# Antibody side chains at the OsmE interface

The target is the DNA-binding transcriptional activator OsmE from Pseudomonadaceae.

Target sequence: MFKRALYPLAAVLLLAGCASNVQNPVDRITYRDEPLVRDVEEGMTQERVLAIGGEPSSAGARTAAPGLCHDYILSRDGKQQPYYVSFDASGRVDGKGFLTCRQLEENQRNQRR

Starting antibody Fv: VH: QVQLVQSGAEVKKPGASVKVSCKASGYTFTDYGINWVRQAPRQGLEWMGMIFPYNGITRYAQKFKDRVTMTRDTSTSTVYMELSSLRSEDTAVYYCARMPLFSLSADSKDYWGQGTLVTVSS VL: DIVMTQTPLSLSVTPGQPASISCRSSESLLKYSDISFLYWYLHKPGQPPQLLIYLASKRYSGVPDRFSGSGSGTDFTLKISRVEAEDVGVYYCMQANHLPITFGGGTKVEIK

Modelled complex:
């Protein structure tokens, strides 16, 4: 899923002077067995996500879209990787990925421009 | 219609155990956590712990961690709270509750069971 | 554990008069930047606790607009603009910013 979006969009945005935060496509492979990566699905409640991955390291109200965003820190082999889970206005998962919530918000604002 | 229905009143002797059930209906049982709260006579409300029915993970208040066990049965949509080594101070009404603790949504709802009186007397 | 301190311990109020209940936390209840998971409950004899206010200031569904909550950080207030006979009971503040969840000691409200 992310491989197609990462390569051409990142190159075009950087060359055109647009800033966009880009996910490392290898991270999906590296962290595939992490509960948040493996088990969180669109439409899940916040409480199910908390049961899967525990309390986030930070969270906040979204500004580029209604809802809430959770920041997690994944760990594997001594390395740490940011991972977000975003929720819509009704408190249901509408996104996840290898960015911070801040980076997601920046991308979403840039996409609306 | 969301309901939490608890098992009936119990009388126990000191040293015994009690297991209170809380059957949930009217919503997706695994979507929300269940809290246990008690009130002893002439005392305030006291949180004992919570369980996430999705995967059975629990969080207990330190005061109870050595004596309380919370479990769930997803096939019957029921949570259980077992309190062991009962003392007279454990005489209380015990409530199960689905509380809006982790949500900013206006749609988050608060539901309580009817309460279960547990009396510990010699 | 976060200690929640309520004042006063009891109120005796003439019907139609305002009431104000204070709740102070031993630690700041600002989580995820600026969110206070602070709740107000009413516990009437013979009934389960009823939620009145969530997130410090938001009125729960079906709660009359004479109830309002305010405050942030460590100091929180529940106000009843005009106390009615049905408002009798014990009021509790509760925090869920940090486990364990803790309640205030309660404020008993009675009608004169």
């Amino acid at each position: 899923m992310f491989k197609r979006a990462l390569y051409p969009l990142a190159a075009v945005l950087l060359l055109a002077g647009c800033a966009s935060n880009v996910q490392n496509p290898v991270d999906r492979i590296t962290y595939r067995d992490e509960p948040l990566v493996r088990d969180v699905e669109e439409g899940m409640t916040q409480e199910r996500v908390l049961a899967i991955g525990g309390e986030p390291s930070s969270a906040g109200a979204r500004t580029a879209a209604p809802g809430l965003c959770h920041d997690y820190i994944l760990s594997r082999d001594g390395k740490q990787q940011p991972y977000y889970v975003s929720f819509d206005a009704s408190g249901r998962v509408d996104g996840k990925g290898f960015l911070t919530c801040r980076q997601l918000e920046e991308n979403q604002r840039n996409q609306r421009r | 219609q969301v309901q939490l229905v608890q098992s009936g009143a119990e009388v126990k002797k000191p040293g015994a155990s009690v297991k209170v059930s809380c059957k949930a209906s009217g919503y997706t049982f695994t979507d929300y956590g269940i809290n246990w709260v008690r009130q002893a006579p002439r005392q305030g409300l006291e949180w004992m712990g919570m369980i996430f029915p999705y995967n059975g993970i629990t969080r207990y208040a330190q005061k109870f961690k050595d004596r309380v066990t919370m479990t769930r049965d997803t096939s019957t949509s029921t949570v259980y709270m077992e309190l062991s080594s009962l003392r007279s101070e454990d005489t209380a009404v015990y409530y199960c509750a689905r509380m809006p603790l982790f949500s900013l949504s206006a749609d988050s709802k608060d539901y309580w069971g009817q309460g279960t009186l547990v009396t510990v007397s010699s | 554990d976060i200690v929640m301190t309520q004042t006063p311990l009891s109120l005796s109020v003439t019907p139609g008069q305002p009431a104000s209940i204070s709740c102070r936390s031993s630690e700041s209840l600002l989580k995820y930047s600026d969110i206070s998971f602070l709740y107000w409950y009413l516990h009437k004899p013979g009934q389960p606790p009823q939620l009145l206010i969530y997130l410090a200031s938001k009125r729960y569904s079906g709660v009359p607009d004479r109830f309002s909550g305010s405050g942030s950080g460590t100091d929180f207030t529940l106000k009843i603009s005009r106390v009615e006979a049905e408002d009798v009971g014990v009021y509790y503040c509760m925090q869920a910013n940090h486990l364990p969840i803790t309640f205030g000691g309660g404020t008993k409200v009675e009608i004169k």

All structures and binding outcomes here are computed predictions, not measurements.

## The light-chain loops and their heavy-chain neighbours

In round 1, with light-chain N97P and H98K (each chain is numbered sequentially), the antibody is predicted to bind more readily, and this design becomes the baseline. Neither CDR-L3 position holds a steady target contact before or after. However, light-chain Y32 in CDR-L1 gains packing against target G60 and L68 and a hydrogen bond to H70, suggesting an indirect effect of one or both mutations.

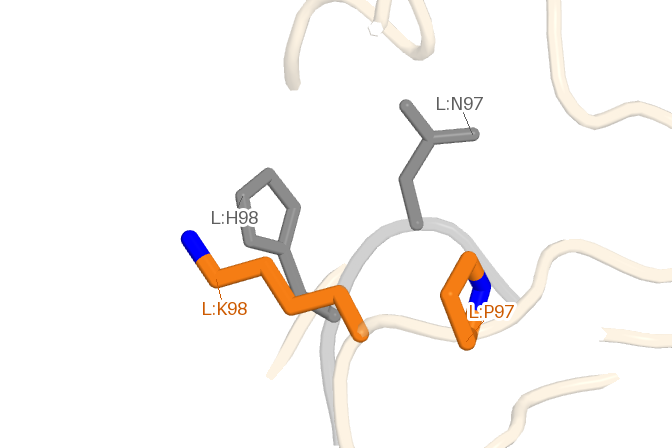
Light-chain N97P and H98K, overlaid in the new pose, with old side chains gray, new ones orange and no target residue (otherwise blue) near enough to draw. The close-ups each come from a single predicted structure, whose polar contacts are dashed; the text follows the consensus of the predictions, so the two can differ.

Round 2 pairs heavy-chain S105M with light-chain Y32N and is predicted to underperform the baseline, which stands. The CDR-H3 methionine rests against target A89, which serine only grazes. The asparagine hydrogen-bonds to target S58 but gives up tyrosine's contacts with A59, G60, L68 and H70, a loss that may outweigh the gains.

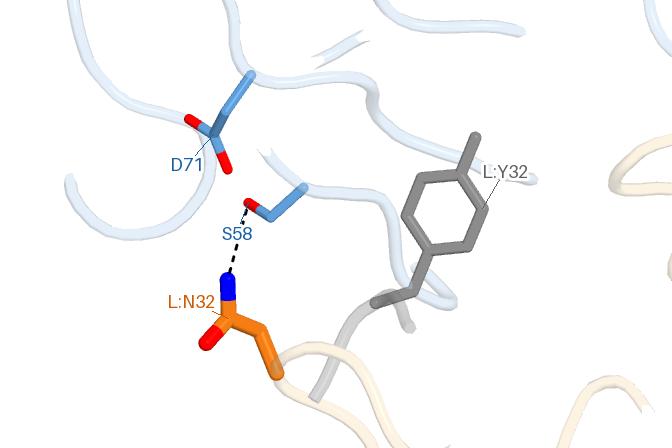
Light-chain Y32N, overlaid in the new pose, with target S58 and D71.

In round 3, predicted binding under heavy-chain I57K and light-chain S33Y is improved, and both are carried forward. Where serine has no steady contact, tyrosine lies against target P56 and A59 and hydrogen-bonds to H70. The CDR-H2 lysine, like isoleucine, only brushes the target, although nearby heavy-chain R59 gains a salt bridge to target E55. The new ring is a plausible cause, but its effect is not isolated.

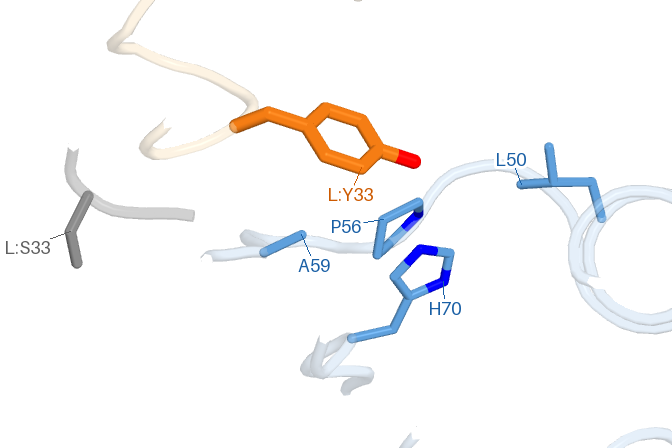
Light-chain S33Y, overlaid in the new pose, with target L50, P56, A59 and H70.

The light-chain Y32A variant of round 4 is expected to bind less strongly and is dropped. Tyrosine at this stage shares a backbone-to-backbone hydrogen bond with target A59, whereas alanine keeps no steady contact. Because alanine has the same backbone groups, a larger side chain probably helps hold the loop against this target strand.

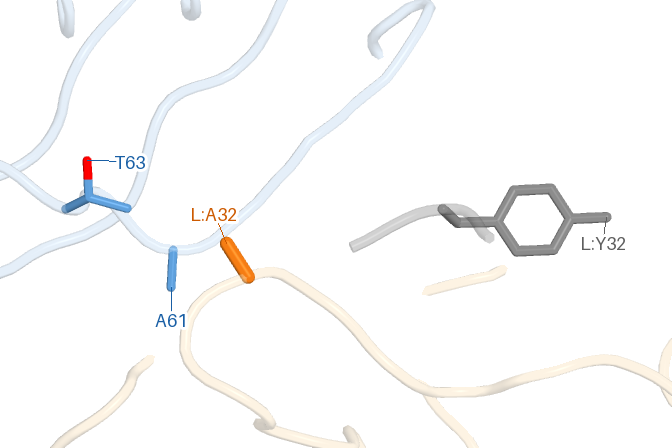
Light-chain Y32A, overlaid in the new pose, with target A61 and T63.

## The target helix and adjoining strands

With heavy-chain Y32T and L101I in round 5, the antibody is predicted to bind less readily, and neither is kept. Both original residues skim E47 on the target helix. The CDR-H1 threonine now packs against it, while the CDR-H3 isoleucine loses touch. Packing also shifts elsewhere, with heavy-chain F52 leaving target E47 and light-chain Y33 leaving target A59, so the cost may be distributed.

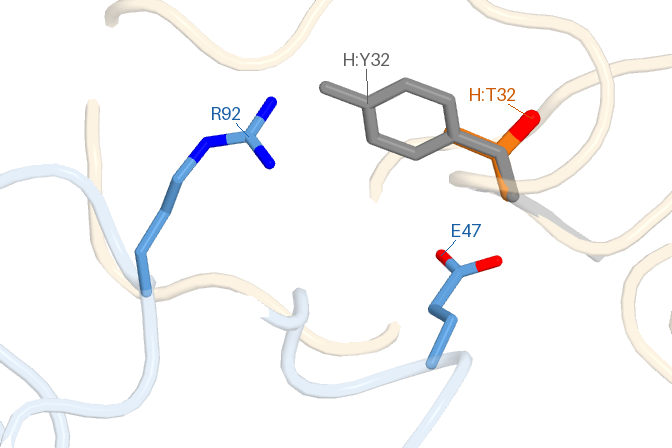
Heavy-chain Y32T with target E47 and R92.

Round 6 introduces light-chain Y32I, which is predicted to outperform the baseline and replaces it. Isoleucine preserves the backbone hydrogen bond with target A59 and adds packing against P56. A branched aliphatic side chain appears to suit the nonpolar proline ring, offering reach that alanine lacks without the bulk of tyrosine.

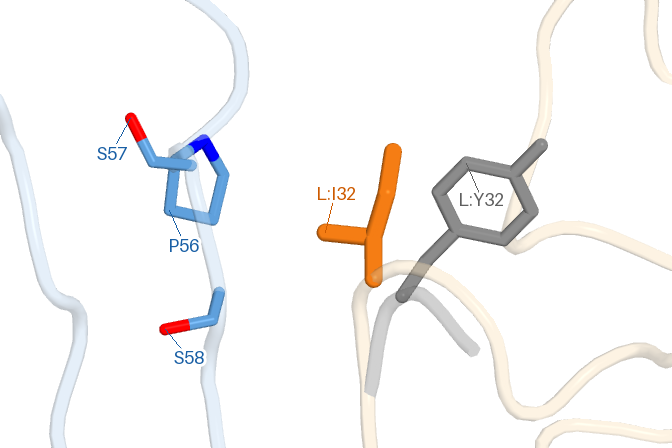
Light-chain Y32I with target P56, S57 and S58.

Under heavy-chain Y54I and L104W in round 7, modelled binding is severely impaired, and the baseline stays. The CDR-H2 tyrosine spans target R48, A51 and I52, but isoleucine reaches only R48, and heavy-chain T30 loses its hydrogen bonds to that arginine. In CDR-H3, tryptophan meets the same target residues as leucine, G67 and L68. Reduced helix coverage, excess bulk or both could be responsible.

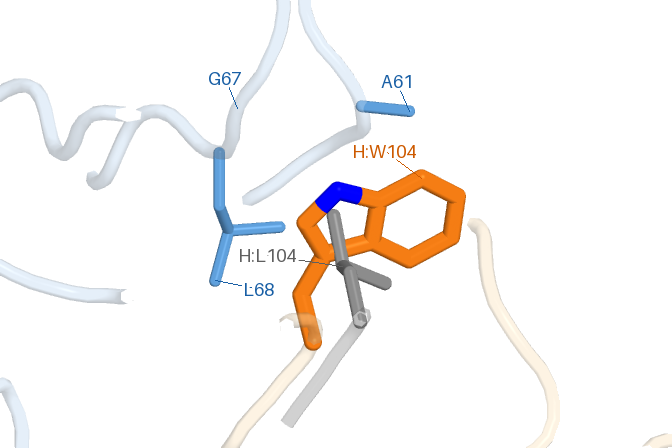
Heavy-chain L104W with target A61, G67 and L68.

The round 8 variant, light-chain I32V with D34F, is expected to bind about as strongly and is not adopted. Valine reproduces isoleucine's contacts with target P56 and A59. Phenylalanine keeps aspartate's backbone hydrogen bond with target A59 and adds packing on S58, suggesting that the main chain matters most at light-chain position 34.

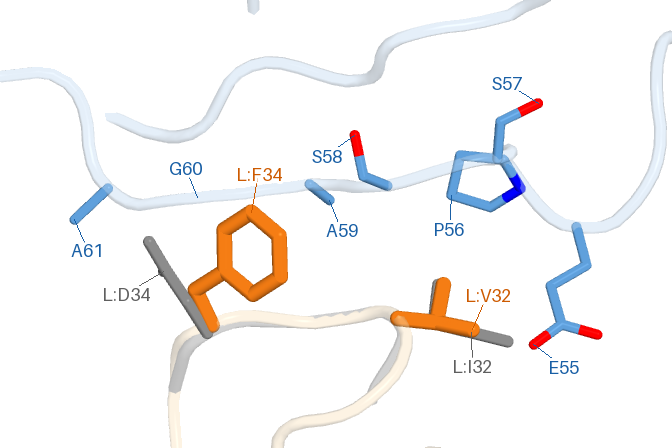
Light-chain I32V and D34F with target residues E55 through A61.

Carrying heavy-chain F52V and light-chain I35F in round 9, the antibody is predicted to bind far less readily, and both are discarded. Heavy-chain F52 covers target E47, L50 and A51, whereas valine reaches only A51, which heavy-chain Y54 and N55 no longer pack against. The light-chain mutation trades target G60 for L68 while retaining A61. Poorer contact with the helix is a likely cause, though that trade may contribute.

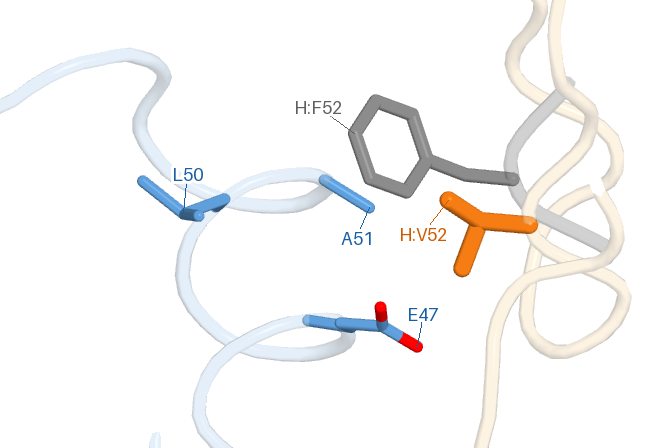
Heavy-chain F52V with target E47, L50 and A51.

## CDR-H3 near target L68 and A89

Round 10 combines heavy-chain K57M and L104S and is predicted to fall short of the baseline, which is retained. Lysine by now hydrogen-bonds to the backbone of target A51, and methionine replaces that bond with packing. Serine merely grazes target L68, where leucine covers both G67 and L68. Either loss could outweigh a new hydrogen bond from heavy-chain S105 to the target A89 backbone.

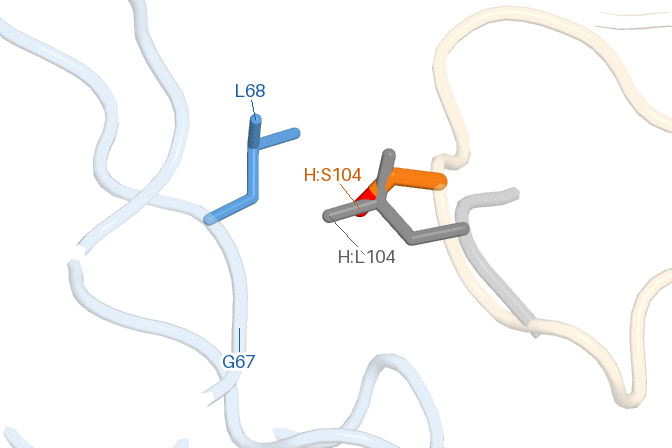
Heavy-chain L104S with target G67 and L68.

In round 11, computed binding under heavy-chain S105H and light-chain D34S is roughly preserved, leaving the baseline unchanged. Histidine turns a glancing contact with target A89 into packing. The light-chain serine keeps the backbone bond with target A59 and adds another hydrogen bond to that backbone. These extra contacts bring no evident benefit.

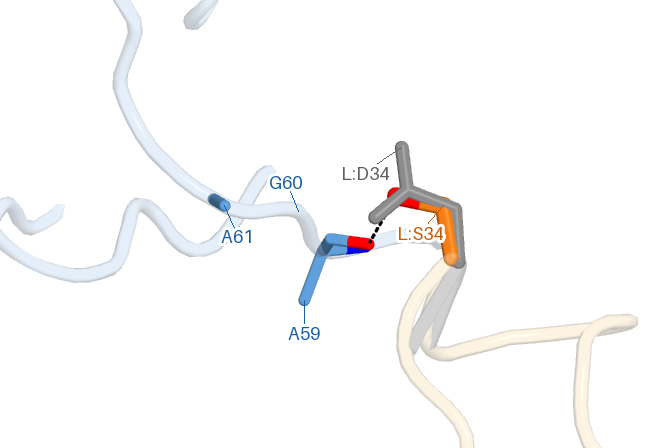
Light-chain D34S with target A59, G60 and A61.

## Polar and aromatic contacts around the helix

The heavy-chain D31L and F102Q variant of round 12 is expected to bind far less strongly and is set aside. In the baseline, the CDR-H1 aspartate contacts target T45 and forms salt bridges with R48 and R92. The CDR-H3 phenylalanine lies on target L50 and hydrogen-bonds through its backbone to Q46. The variant cannot be placed reliably, so lost charge pairing and nonpolar packing are only inferred causes.

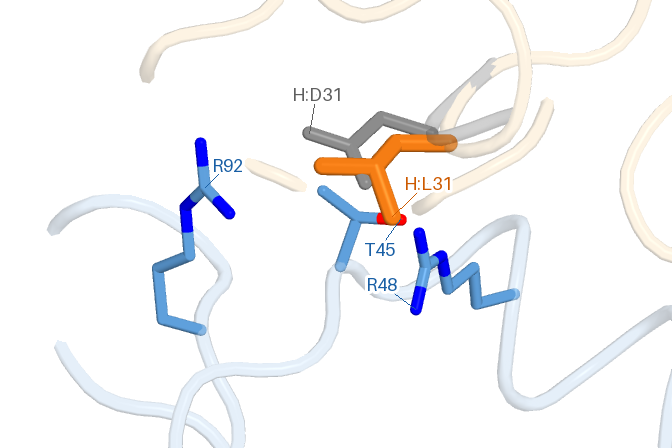
Heavy-chain D31L, laid onto the earlier design's pose, with target T45, R48 and R92.

With heavy-chain F102N and light-chain I35N in round 13, the antibody is predicted to bind much less readily, and the baseline holds. The heavy-chain asparagine retains the backbone bond to target Q46 but loses L50. The light-chain asparagine has no steady contact where isoleucine meets target G60 and A61. The pose shifts, plausibly because small polar amides cannot replace this hydrophobic packing.

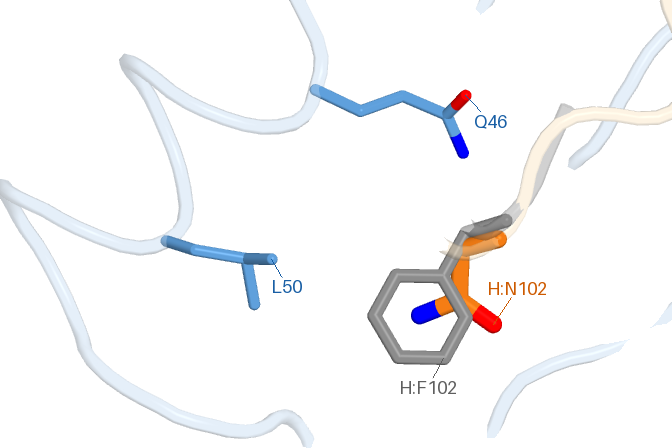
Heavy-chain F102N with target Q46 and L50.

Round 14 joins heavy-chain N55D to light-chain Y33S and is predicted to trail the baseline widely, so neither is kept. In the baseline, the CDR-H2 asparagine rests on target A51 and hydrogen-bonds to its backbone, while the tyrosine covers target P56 and A59. Aspartate lacks the amide's hydrogen-bond donor and serine lacks the ring, but with no dependable pose for the variant, both explanations remain tentative.

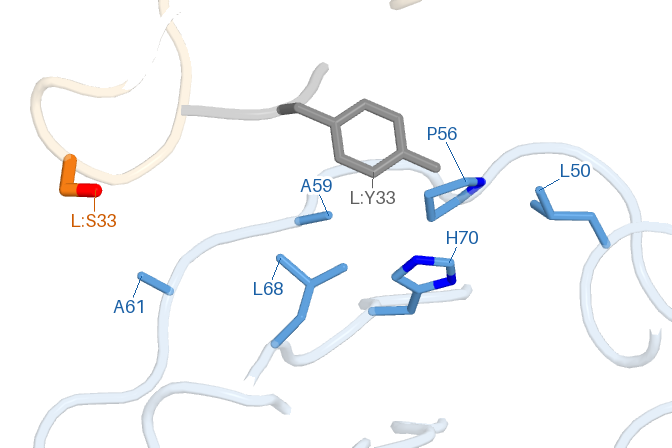
Light-chain Y33S, laid onto the earlier design's pose, with target L50, P56, A59, A61, L68 and H70.

## The interface as a whole

The best design is that of round 6, predicted to bind far better than the start. It carries heavy-chain I57K and light-chain Y32I, S33Y, N97P and H98K.

Final antibody Fv: VH: QVQLVQSGAEVKKPGASVKVSCKASGYTFTDYGINWVRQAPRQGLEWMGMIFPYNGKTRYAQKFKDRVTMTRDTSTSTVYMELSSLRSEDTAVYYCARMPLFSLSADSKDYWGQGTLVTVSS VL: DIVMTQTPLSLSVTPGQPASISCRSSESLLKIYDISFLYWYLHKPGQPPQLLIYLASKRYSGVPDRFSGSGSGTDFTLKISRVEAEDVGVYYCMQAPKLPITFGGGTKVEIK

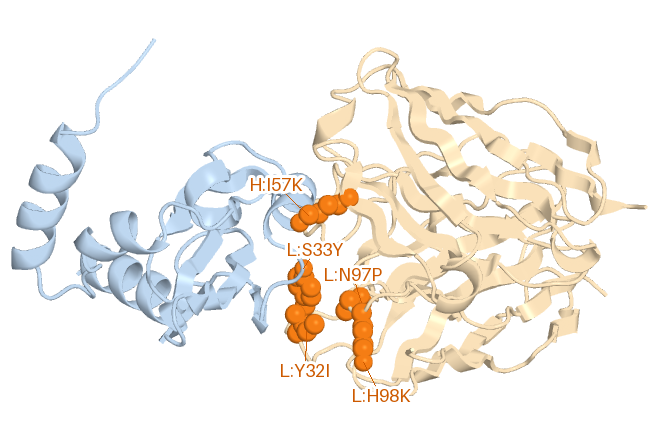
The final complex, with the target pale blue, the antibody pale orange and side chains that differ from the start as orange spheres.

Around the target helix, the predictions favor aromatic rings at heavy-chain 52, 54 and 102, and hydrogen-bond donors at heavy-chain 55 and 57 facing the target A51 backbone. The preferred design also pairs heavy-chain D31 with target R48 and R92, and heavy-chain R59 with target E55.

Along the strands and adjacent loops, they favor a branched aliphatic residue at light-chain 32 and tyrosine at 33 against target P56, light-chain I35 against target G60 and A61, and heavy-chain L104 against target G67 and L68. Light-chain P97 and K98 appear to help indirectly, while light-chain 34 and heavy-chain 105 seem tolerant.

The predictions disfavor shrinking these rings, removing the charge of heavy-chain D31, making hydrophobic contacts polar or placing alanine at light-chain 32. Only that last position is mutated alone, so the other preferences are inferred from paired mutations and modelled contacts.